# Case Study: An Antibody Fv Against a Bacterial Biotin/Lipoyl-Binding Protein

The target is a bacterial biotin/lipoyl-binding protein, possibly one domain of a longer chain.

Target sequence: MPGFIRKVLVVNGQTVKKGDRLAVLEAMKMEHALTAPFDGIVKQVFFKEGDRVGQDEIIVKLEAEAKKTT

Starting antibody Fv, each chain numbered sequentially from its first residue: VH: EVKLLESGPGLVAPSESLSITCTISGFSHTKYVVSWIRQPPGKGLEWLGVIYFEGYATFNSLFKSRLSITRDNSKSQVFLEMDSLQTDDTAMYYCAKNGDPPSFAYWGQGTSVTVSS VL: EIVMTQSPKFMSTSIGDRVNITCKATQNVERLVTWYQQKPGQSPQALIFLASRRVTGVPARFTGSGSGTDFTLTINNVKSEDLADYFCLQDYGSEDTFGSGTKLEIK

Modelled complex:
């Protein structure tokens, strides 16, 4: 079922850790948190509060940081 | 109004280095995500790399060995450096900033670079 | 590296026609494709993001479709102001890649 964006919790360029909440969606009167699947940096946020989104919509694109060895 | 302006040397001799500055101005409450893109005369667009606000960068693997992208956030500037230029590096060089959305929502006017003896 | 194979390279068309421009990715890029228009003497401007979503202000005659590896930009009812180069972009991977471009001329 399609839904809509309740909250956007990140901005372009923001560093995130695995598990960080990125957005909150509402579908069928239920809230769903979108969380970061890995540590990274927000490359692009595609939607804002109130936007309608489809099933399997990409809401935030992350860039995975390459592991840096000291 | 977000504006980007590229400033570069214009003419570069073969085997020399290129340095271009992108100055970003205008109202913004978000961190910058900025890419460098070039366009050889009469040809298509070629992505060179991206830099994120805190300095992490990724590059086109074809150019990675001779590219450096850095930024000075206190001056709202992003820098492109490229070594060992050849004549086929002649192009218009752009910086572009991601929007909310899309990617590359704001482009500079470009700066022309000619590699010639 | 993800290659975006764009076709046609060149198209000559008439006002009122429908035009299809395609991009094919060498691997699955989901819906992470953006289409750009570059009018003569100008910097590129975004038309479509996420394969099918129009950027605010873009005329409805521009539509995008596809996911995975095959993507199409469609221009319905072509107008004289649509004279431009058109490019797709994938930003699925850590390296962004543009298609080679399509030059659209109006007869």
């Amino acid at each position: 079922m399609p839904g809509f964006i309740r909250k956007v919790l990140v901005v372009n360029g923001q560093t995130v850790k695995k598990g960080d909440r990125l957005a909150v969606l509402e579908a069928m009167k239920m809230e769903h948190a979108l969380t970061a699947p890995f540590d990274g940096i927000v490359k692009q946020v595609f939607f804002k509060e109130g936007d309608r989104v489809g099933q399997d919509e990409i809401i935030v694109k992350l860039e995975a940081e390459a592991k840096k060895t000291t | 109004e977000v504006k980007l302006l590229e400033s570069g040397p214009g003419l570069v001799a073969p085997s020399e280095s290129l340095s271009i500055t992108c100055t970003i101005s205008g109202f913004s409450h978000t961190k910058y995500v900025v890419s460098w893109i070039r366009q050889p005369p009469g040809k298509g667009l070629e992505w060179l790399g991206v830099i994120y606000f805190e300095g992490y960068a990724t590059f086109n693997s074809l150019f990675k060995s001779r590219l450096s992208i850095t930024r000075d956030n206190s001056k709202s500037q992003v820098f492109l450096e490229m070594d060992s230029l050849q004549t086929d590096d002649t192009a218009m060089y752009y910086c572009a900033k991601n929007g909310d959305p899309p990617s590359f929502a704001y482009w500079g006017q470009g700066t022309s670079v000619t590699v010639s003896s | 590296e993800i290659v975006m194979t764009q076709s046609p390279k060149f198209m000559s068309t008439s006002i009122g026609d429908r035009v299809n421009i395609t991009c094919k990715a060498t691997q699955n890029v989901e819906r992470l494709v953006t289409w750009y228009q570059q009018k003569p003497g100008q910097s590129p401007q975004a038309l479509i993001f996420l394969a099918s979503r129009r950027v605010t202000g873009v005329p409805a005659r521009f539509t995008g479709s596809g996911s995975g590896t095959d993507f199409t930009l469609t221009i319905n009812n072509v107008k004289s102001e649509d004279l431009a180069d058109y490019f797709c972009l994938q930003d699925y991977g850590s390296e962004d890649t543009f298609g080679s471009g399509t030059k659209l001329e109006i007869k």

All structures here are computed models, and whether a change raised, lowered or preserved binding was likewise judged by computation, not measured.

## Round 1: heavy-chain A57T

Heavy-chain A57T made predicted binding stronger, and it was carried forward as the new reference. Ala57, in CDR-H2, had no steady contact with the target. Thr57 formed a backbone-to-backbone hydrogen bond with target Lys67, added a side-chain hydrogen bond to that residue's backbone, and lay against target Thr69. Nearby, heavy-chain Tyr56 gave up its contacts with target Glu65 and the backbone of Ala66. The likely gain was a small side chain that offered both a hydroxyl and a methyl group.

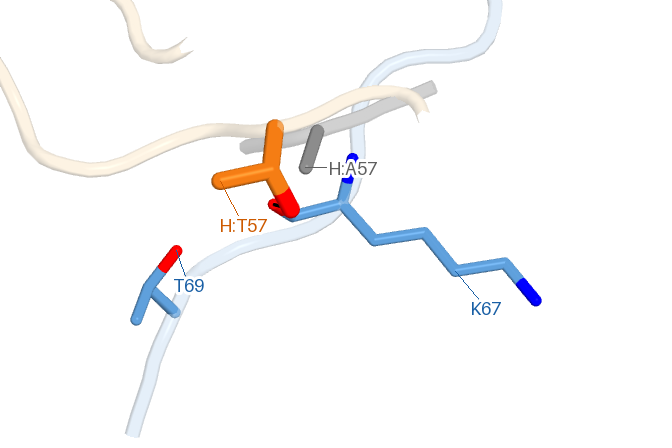
Heavy-chain A57T, with target Lys67 and Thr69; old side chain gray, new one orange, target residues blue. Only one of the repeated predictions is pictured each time, with dashes for its possible hydrogen bonds; only those that persist from model to model count as bonds in the text.

## Round 2: light-chain E30L + light-chain L50M + light-chain G93D

What this trio did, basically, was reduce predicted binding, and by a large margin; the reference stayed as it was. In CDR-L1, Leu30 gained a firm contact with target Ile58, which Glu30 had only grazed. In CDR-L2, Leu50 had covered target Phe46, Phe47 and Ile58, whereas Met50 kept only Phe46. In CDR-L3, residue 93 held its backbone hydrogen bond to target Lys43. The shrunken nonpolar contact at position 50 may have contributed, but the three substitutions were not separated.

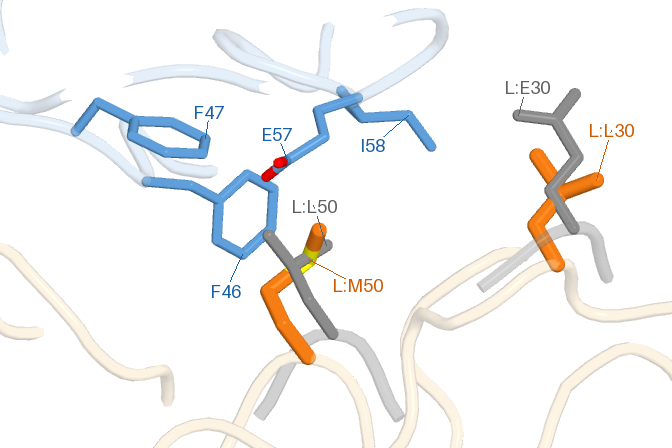
Light-chain L50M and E30L, with target Phe46, Phe47, Glu57 and Ile58.

## Round 3: light-chain R31T

Given light-chain R31T, the model expected diminished binding, so the reference was retained. This CDR-L1 residue only brushed target Ile58, as arginine and as threonine alike. Elsewhere, light-chain Leu50 lost its contact with Ile58, while heavy-chain Glu54 gained a hydrogen bond to target Thr15. These small, opposing shifts do not clearly explain the result.

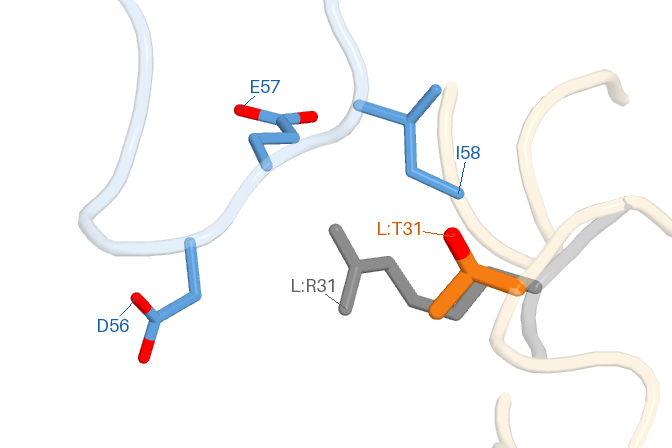
Light-chain R31T, with target Asp56, Glu57 and Ile58.

## Round 4: heavy-chain G99R + heavy-chain S103K + light-chain R31H

Compared with the reference, this combination produced far looser predicted binding and was not kept. In CDR-H3, Gly99 had used its backbone to hydrogen-bond target Asn12 and Gln44, and Ser103 had used its own to reach Gln44. Light-chain Arg31 had made only marginal contact with Ile58. With all three replaced, the model could not place the antibody reliably. Two long, positively charged side chains close to target Lys43 may have brought crowding and repulsion, though no single substitution can be blamed.

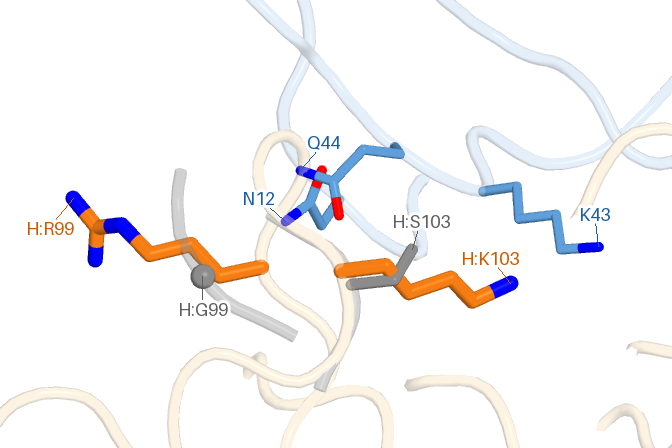
Heavy-chain G99R and S103K, laid onto the earlier design's pose, with target Asn12, Lys43 and Gln44.

## Round 5: light-chain D91L

Relative to the reference, light-chain D91L made the predicted interaction with the target stronger, and it was carried forward. Asp91, in CDR-L3, had touched the target through a backbone hydrogen bond to Lys43. Leu91 kept that bond and also packed against target Phe46. Heavy-chain Glu54 gained a hydrogen bond to Thr15, while light-chain Ser94 lost one to Glu65. A nonpolar side chain probably suited the aromatic Phe46 better than a carboxylate did.

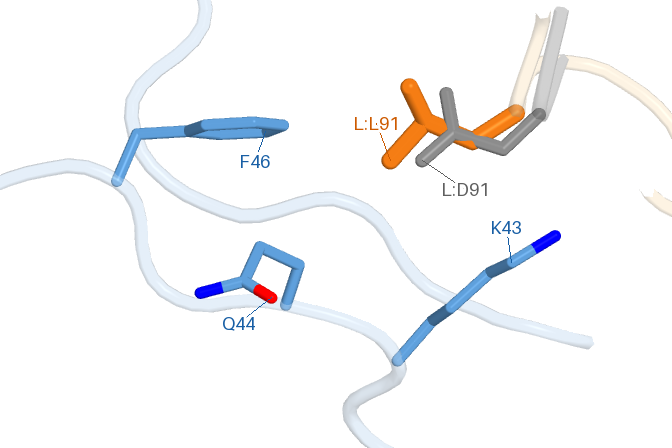
Light-chain D91L, with target Lys43, Gln44 and Phe46.

## Round 6: heavy-chain F53L + heavy-chain G55R + light-chain R31T

Checked in silico, this trio looked like a binder upgrade, and all three substitutions entered the reference. In CDR-H2, Phe53 had rested on target Gly13 and Gln14; Leu53 kept Gly13 and added a backbone-to-backbone hydrogen bond with it. Arg55 preserved the backbone hydrogen bonds that Gly55 had made to target Thr69, with no recorded contact from its new side chain. Light-chain Thr31 still only skimmed Ile58. The new bond at Gly13 may have helped, but the credit cannot be divided. R31T had lowered predicted binding when tried alone on an earlier reference.

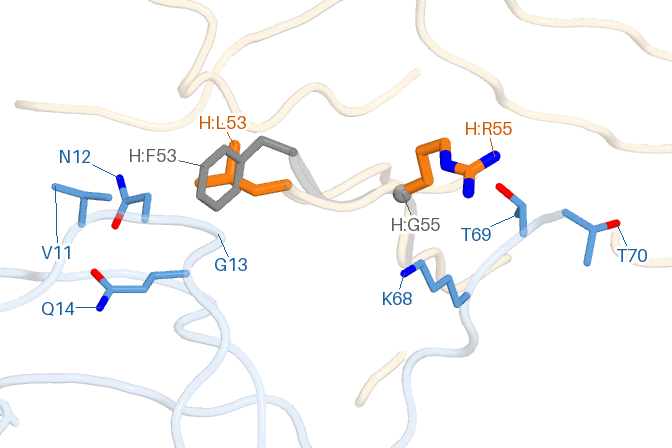
Heavy-chain F53L and G55R, with target Val11, Asn12, Gly13, Gln14, Lys68, Thr69 and Thr70.

## Round 7: heavy-chain Y52L

Heavy-chain Y52L made predicted binding weaker, and the reference held. Tyr52, in CDR-H2, had spanned target Gly13, Ile41, Lys43, Glu63 and Ala66. Leu52 retained only Ile41, Lys43 and Glu63. Its neighbors suffered too: Leu53 lost its packing on Gly13, and Arg55 its backbone hydrogen bonds to Thr69. Leucine was probably too small to cover the same ground.

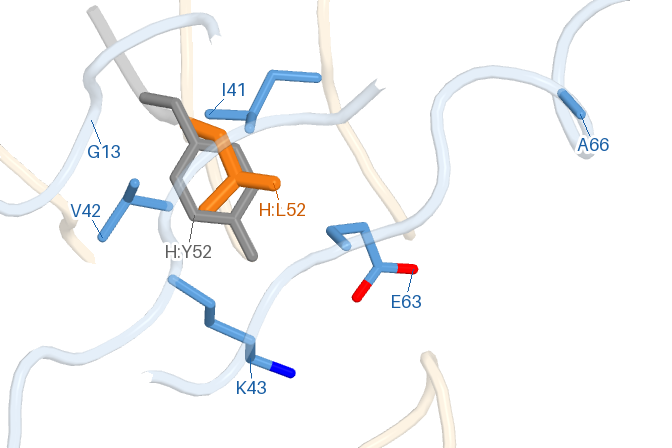
Heavy-chain Y52L, with target Gly13, Ile41, Val42, Lys43, Glu63 and Ala66.

## Round 8: heavy-chain L53S

What heavy-chain L53S did, basically, was leave predicted binding about as it was; the reference did not change. Leu53 had packed on target Gly13 and shared a backbone-to-backbone hydrogen bond with it. Ser53 still packed there, but its side chain now made the hydrogen bond to the Gly13 backbone. One polar contact seems to have stood in for another.

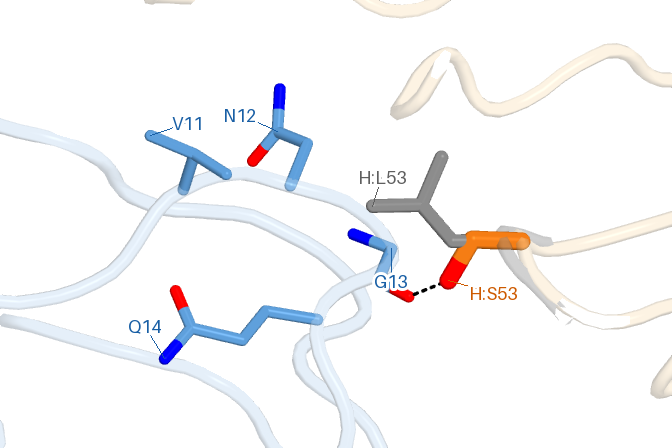
Heavy-chain L53S, with target Val11, Asn12, Gly13 and Gln14.

## Round 9: light-chain L50E

Given light-chain L50E, the model expected severely diminished binding, and the substitution was dropped. Leu50 had packed on target Phe46 and Phe47, which Glu50 scarcely met. Light-chain Arg53 also lost its side-chain hydrogen bond to the backbone of target Arg52, and heavy-chain Tyr52 and Thr58 both lost contact with Ala66. A charged carboxylate is a poor partner for two phenylalanines, which probably explains much of the loss.

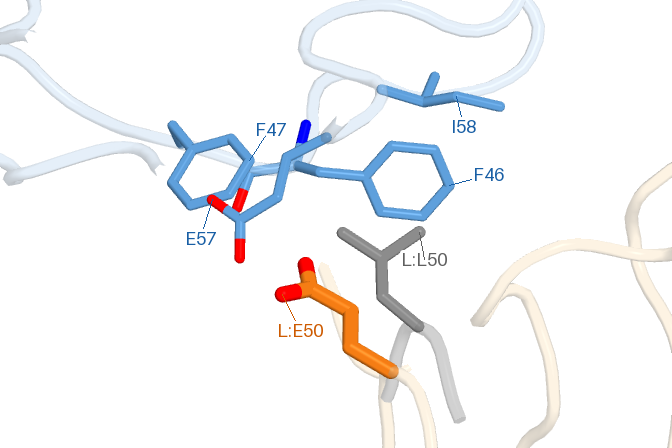
Light-chain L50E, with target Phe46, Phe47, Glu57 and Ile58.

## Round 10: heavy-chain Y56D + light-chain L32S + light-chain S94R

Compared with the reference, this set produced much looser predicted binding, and the reference stood. Heavy-chain Tyr56 had covered target Ile41, Ala66, Lys67 and Lys68; light-chain Leu32 had packed on Phe46, Ile58 and Lys61; and light-chain Ser94 had hydrogen-bonded Glu63 and Glu65. None of the replacements could be placed with confidence. Arg94 might have been expected to suit the two glutamates, but any such benefit did not rescue the set. Loss of two broad, largely nonpolar contacts is a plausible cause, though the shares are unknown.

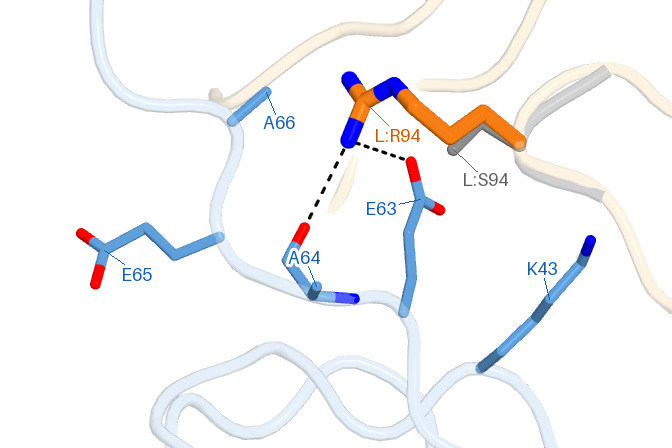
Light-chain S94R, with target Lys43, Glu63, Ala64, Glu65 and Ala66.

## Round 11: heavy-chain R55Y

Relative to the reference, heavy-chain R55Y made the predicted interaction neither stronger nor weaker, and Arg55 was kept. Both residues held target Thr69 through the same backbone hydrogen bonds. With no recorded side-chain contact in either case, the identity of the side chain probably mattered little.

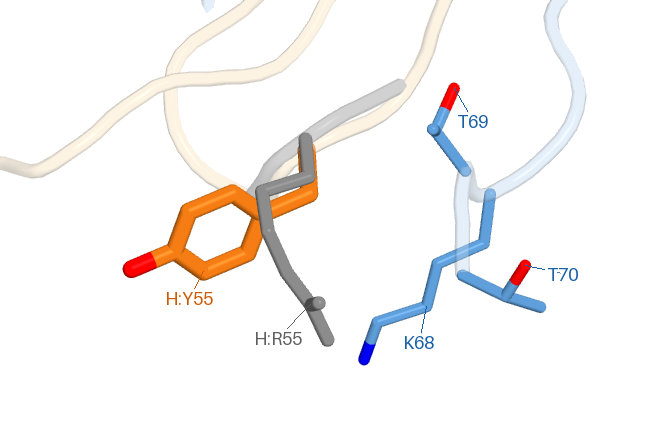
Heavy-chain R55Y, with target Lys68, Thr69 and Thr70.

## Round 12: heavy-chain T57A

Checked in silico, heavy-chain T57A looked like a wash, and Thr57 remained in the reference. Ala57 kept the backbone-to-backbone hydrogen bond with target Lys67 but lost the side-chain hydrogen bond to that residue's backbone and the packing on Thr69. The opposite substitution had helped in the first round, so the value of threonine appears to depend on its surroundings; the contacts do not show why.

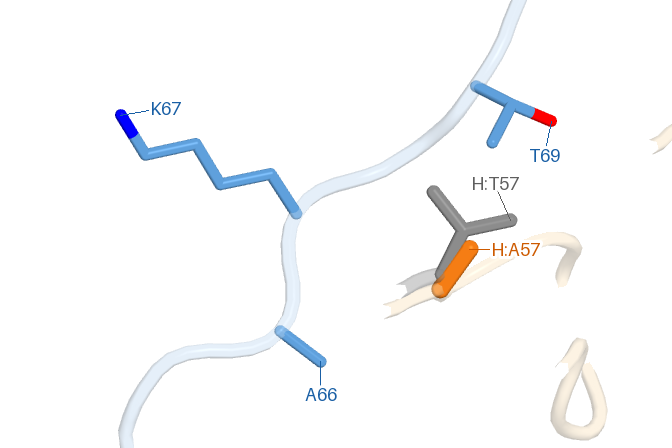
Heavy-chain T57A, with target Ala66, Lys67 and Thr69.

## Round 13: light-chain F49V

Light-chain F49V made predicted binding far weaker, and the reference was unchanged. Phe49 is a framework residue, yet it packed directly on target Phe46 and Phe47. With Val49, no reliable placement emerged. Valine is smaller and lacks an aromatic ring, so it probably could not fill the same role.

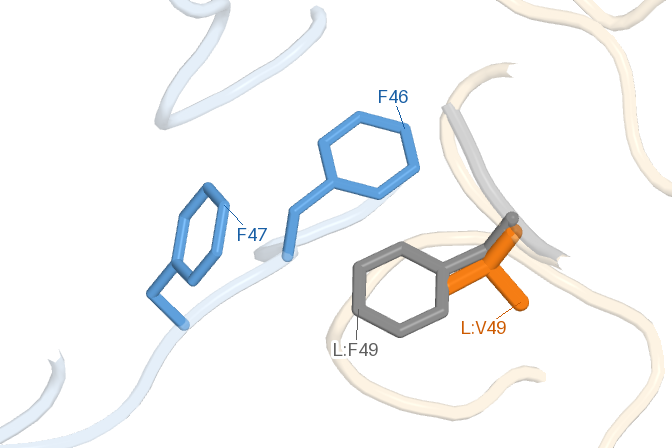
Light-chain F49V, laid onto the earlier design's pose, with target Phe46 and Phe47.

## Round 14: heavy-chain L53Y + heavy-chain P102L + light-chain G93Y

What this trio did, basically, was reduce predicted binding, and none of it was adopted. Tyr53 barely met target Gly13 and lost the backbone hydrogen bond there. In CDR-H3, Pro102 had packed on Gln44 and Phe46, but Leu102 only grazed Gln44. Light-chain Tyr93 kept its backbone hydrogen bond to Lys43. The weakened contacts at heavy-chain positions 53 and 102 may both have counted, but the set does not separate them.

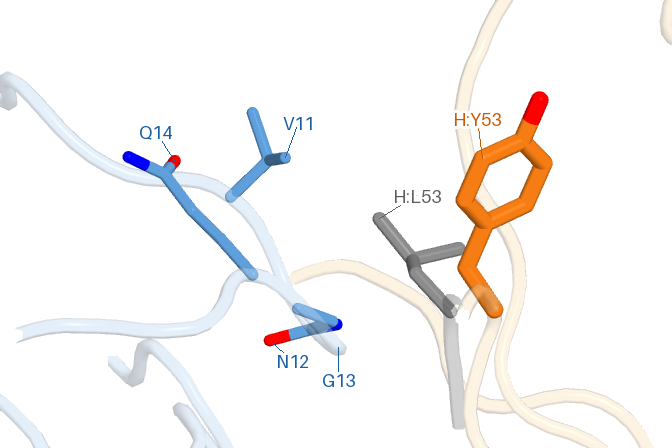
Heavy-chain L53Y, with target Val11, Asn12, Gly13 and Gln14.

## Round 15: heavy-chain Y52W + heavy-chain Y56Q + light-chain D96N

Given these three substitutions, the model expected binding to be greatly diminished, and the reference stayed in place. Tyr52 and Tyr56 had together covered much of the target from Gly13 to Lys68, and light-chain Asp96 had formed a salt bridge with Lys43. The antibody shifted on the target, and none of the three new residues made a steady contact. Neutral asparagine cannot replace a salt bridge, which may be part of the reason, but the effects remain entangled.

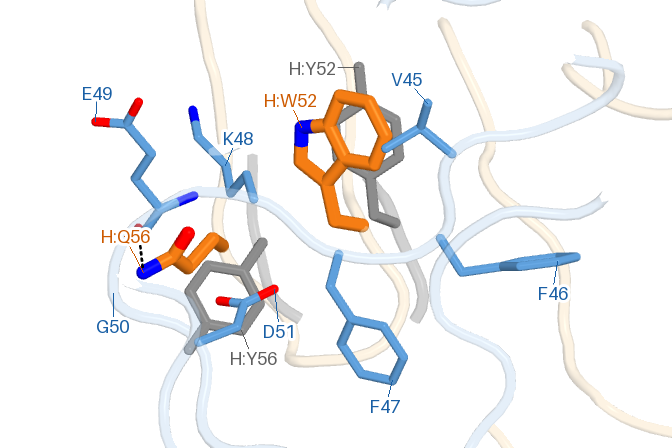
Heavy-chain Y52W and Y56Q, with the old binder laid onto the new pose and target Val45, Phe46, Phe47, Lys48, Glu49, Gly50 and Asp51.

## The best design

The best design was the reference set in round 6. It carried heavy-chain F53L, G55R and A57T with light-chain R31T and D91L, and its predicted binding was far stronger than that of the starting antibody.

Final antibody sequence: VH: EVKLLESGPGLVAPSESLSITCTISGFSHTKYVVSWIRQPPGKGLEWLGVIYLERYTTFNSLFKSRLSITRDNSKSQVFLEMDSLQTDDTAMYYCAKNGDPPSFAYWGQGTSVTVSS VL: EIVMTQSPKFMSTSIGDRVNITCKATQNVETLVTWYQQKPGQSPQALIFLASRRVTGVPARFTGSGSGTDFTLTINNVKSEDLADYFCLQLYGSEDTFGSGTKLEIK

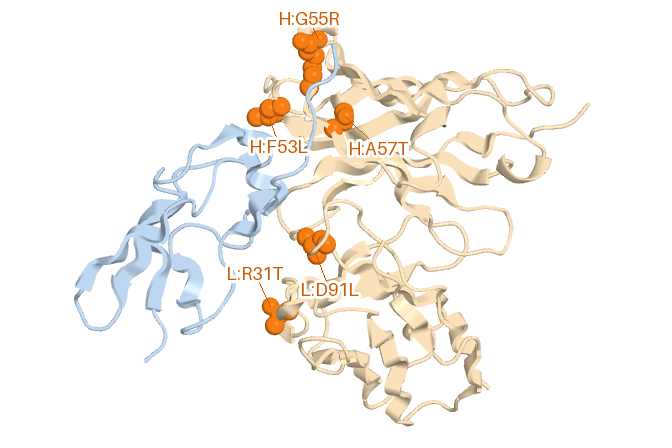
The whole final complex, target pale blue and binder pale orange, with side chains that differ from the start as orange spheres.

## What this target wants from a binder

The predictions favored a nonpolar light-chain surface against target Phe46 and Phe47. Phenylalanine at position 49 and leucine at position 50 had the clearest support, since valine and glutamate, each tried alone, were heavily penalized. Leucine at 91 was better than aspartate. Leu32 fits the same pattern, but was only tested in a group.

On the heavy chain, the predictions favored a broad tyrosine at position 52 over leucine; tryptophan failed only in company. Tyr56 made wide contacts, though its replacements were never isolated. Positions 53, 55 and 57 were more forgiving: leucine matched serine, arginine matched tyrosine, and threonine matched alanine in the later reference, perhaps because backbone hydrogen bonds did much of the work.

Charge is best matched to the target's own. Light-chain Asp96 paired with Lys43 and Arg53 with Glu57, though the first was changed only in a group and the second never. The predictions advise against a carboxylate facing the phenylalanines and, more tentatively, against bulky positive residues at heavy-chain positions 99 and 103. Light-chain position 31 remains unsettled: threonine lost alone, yet belonged to a winning set.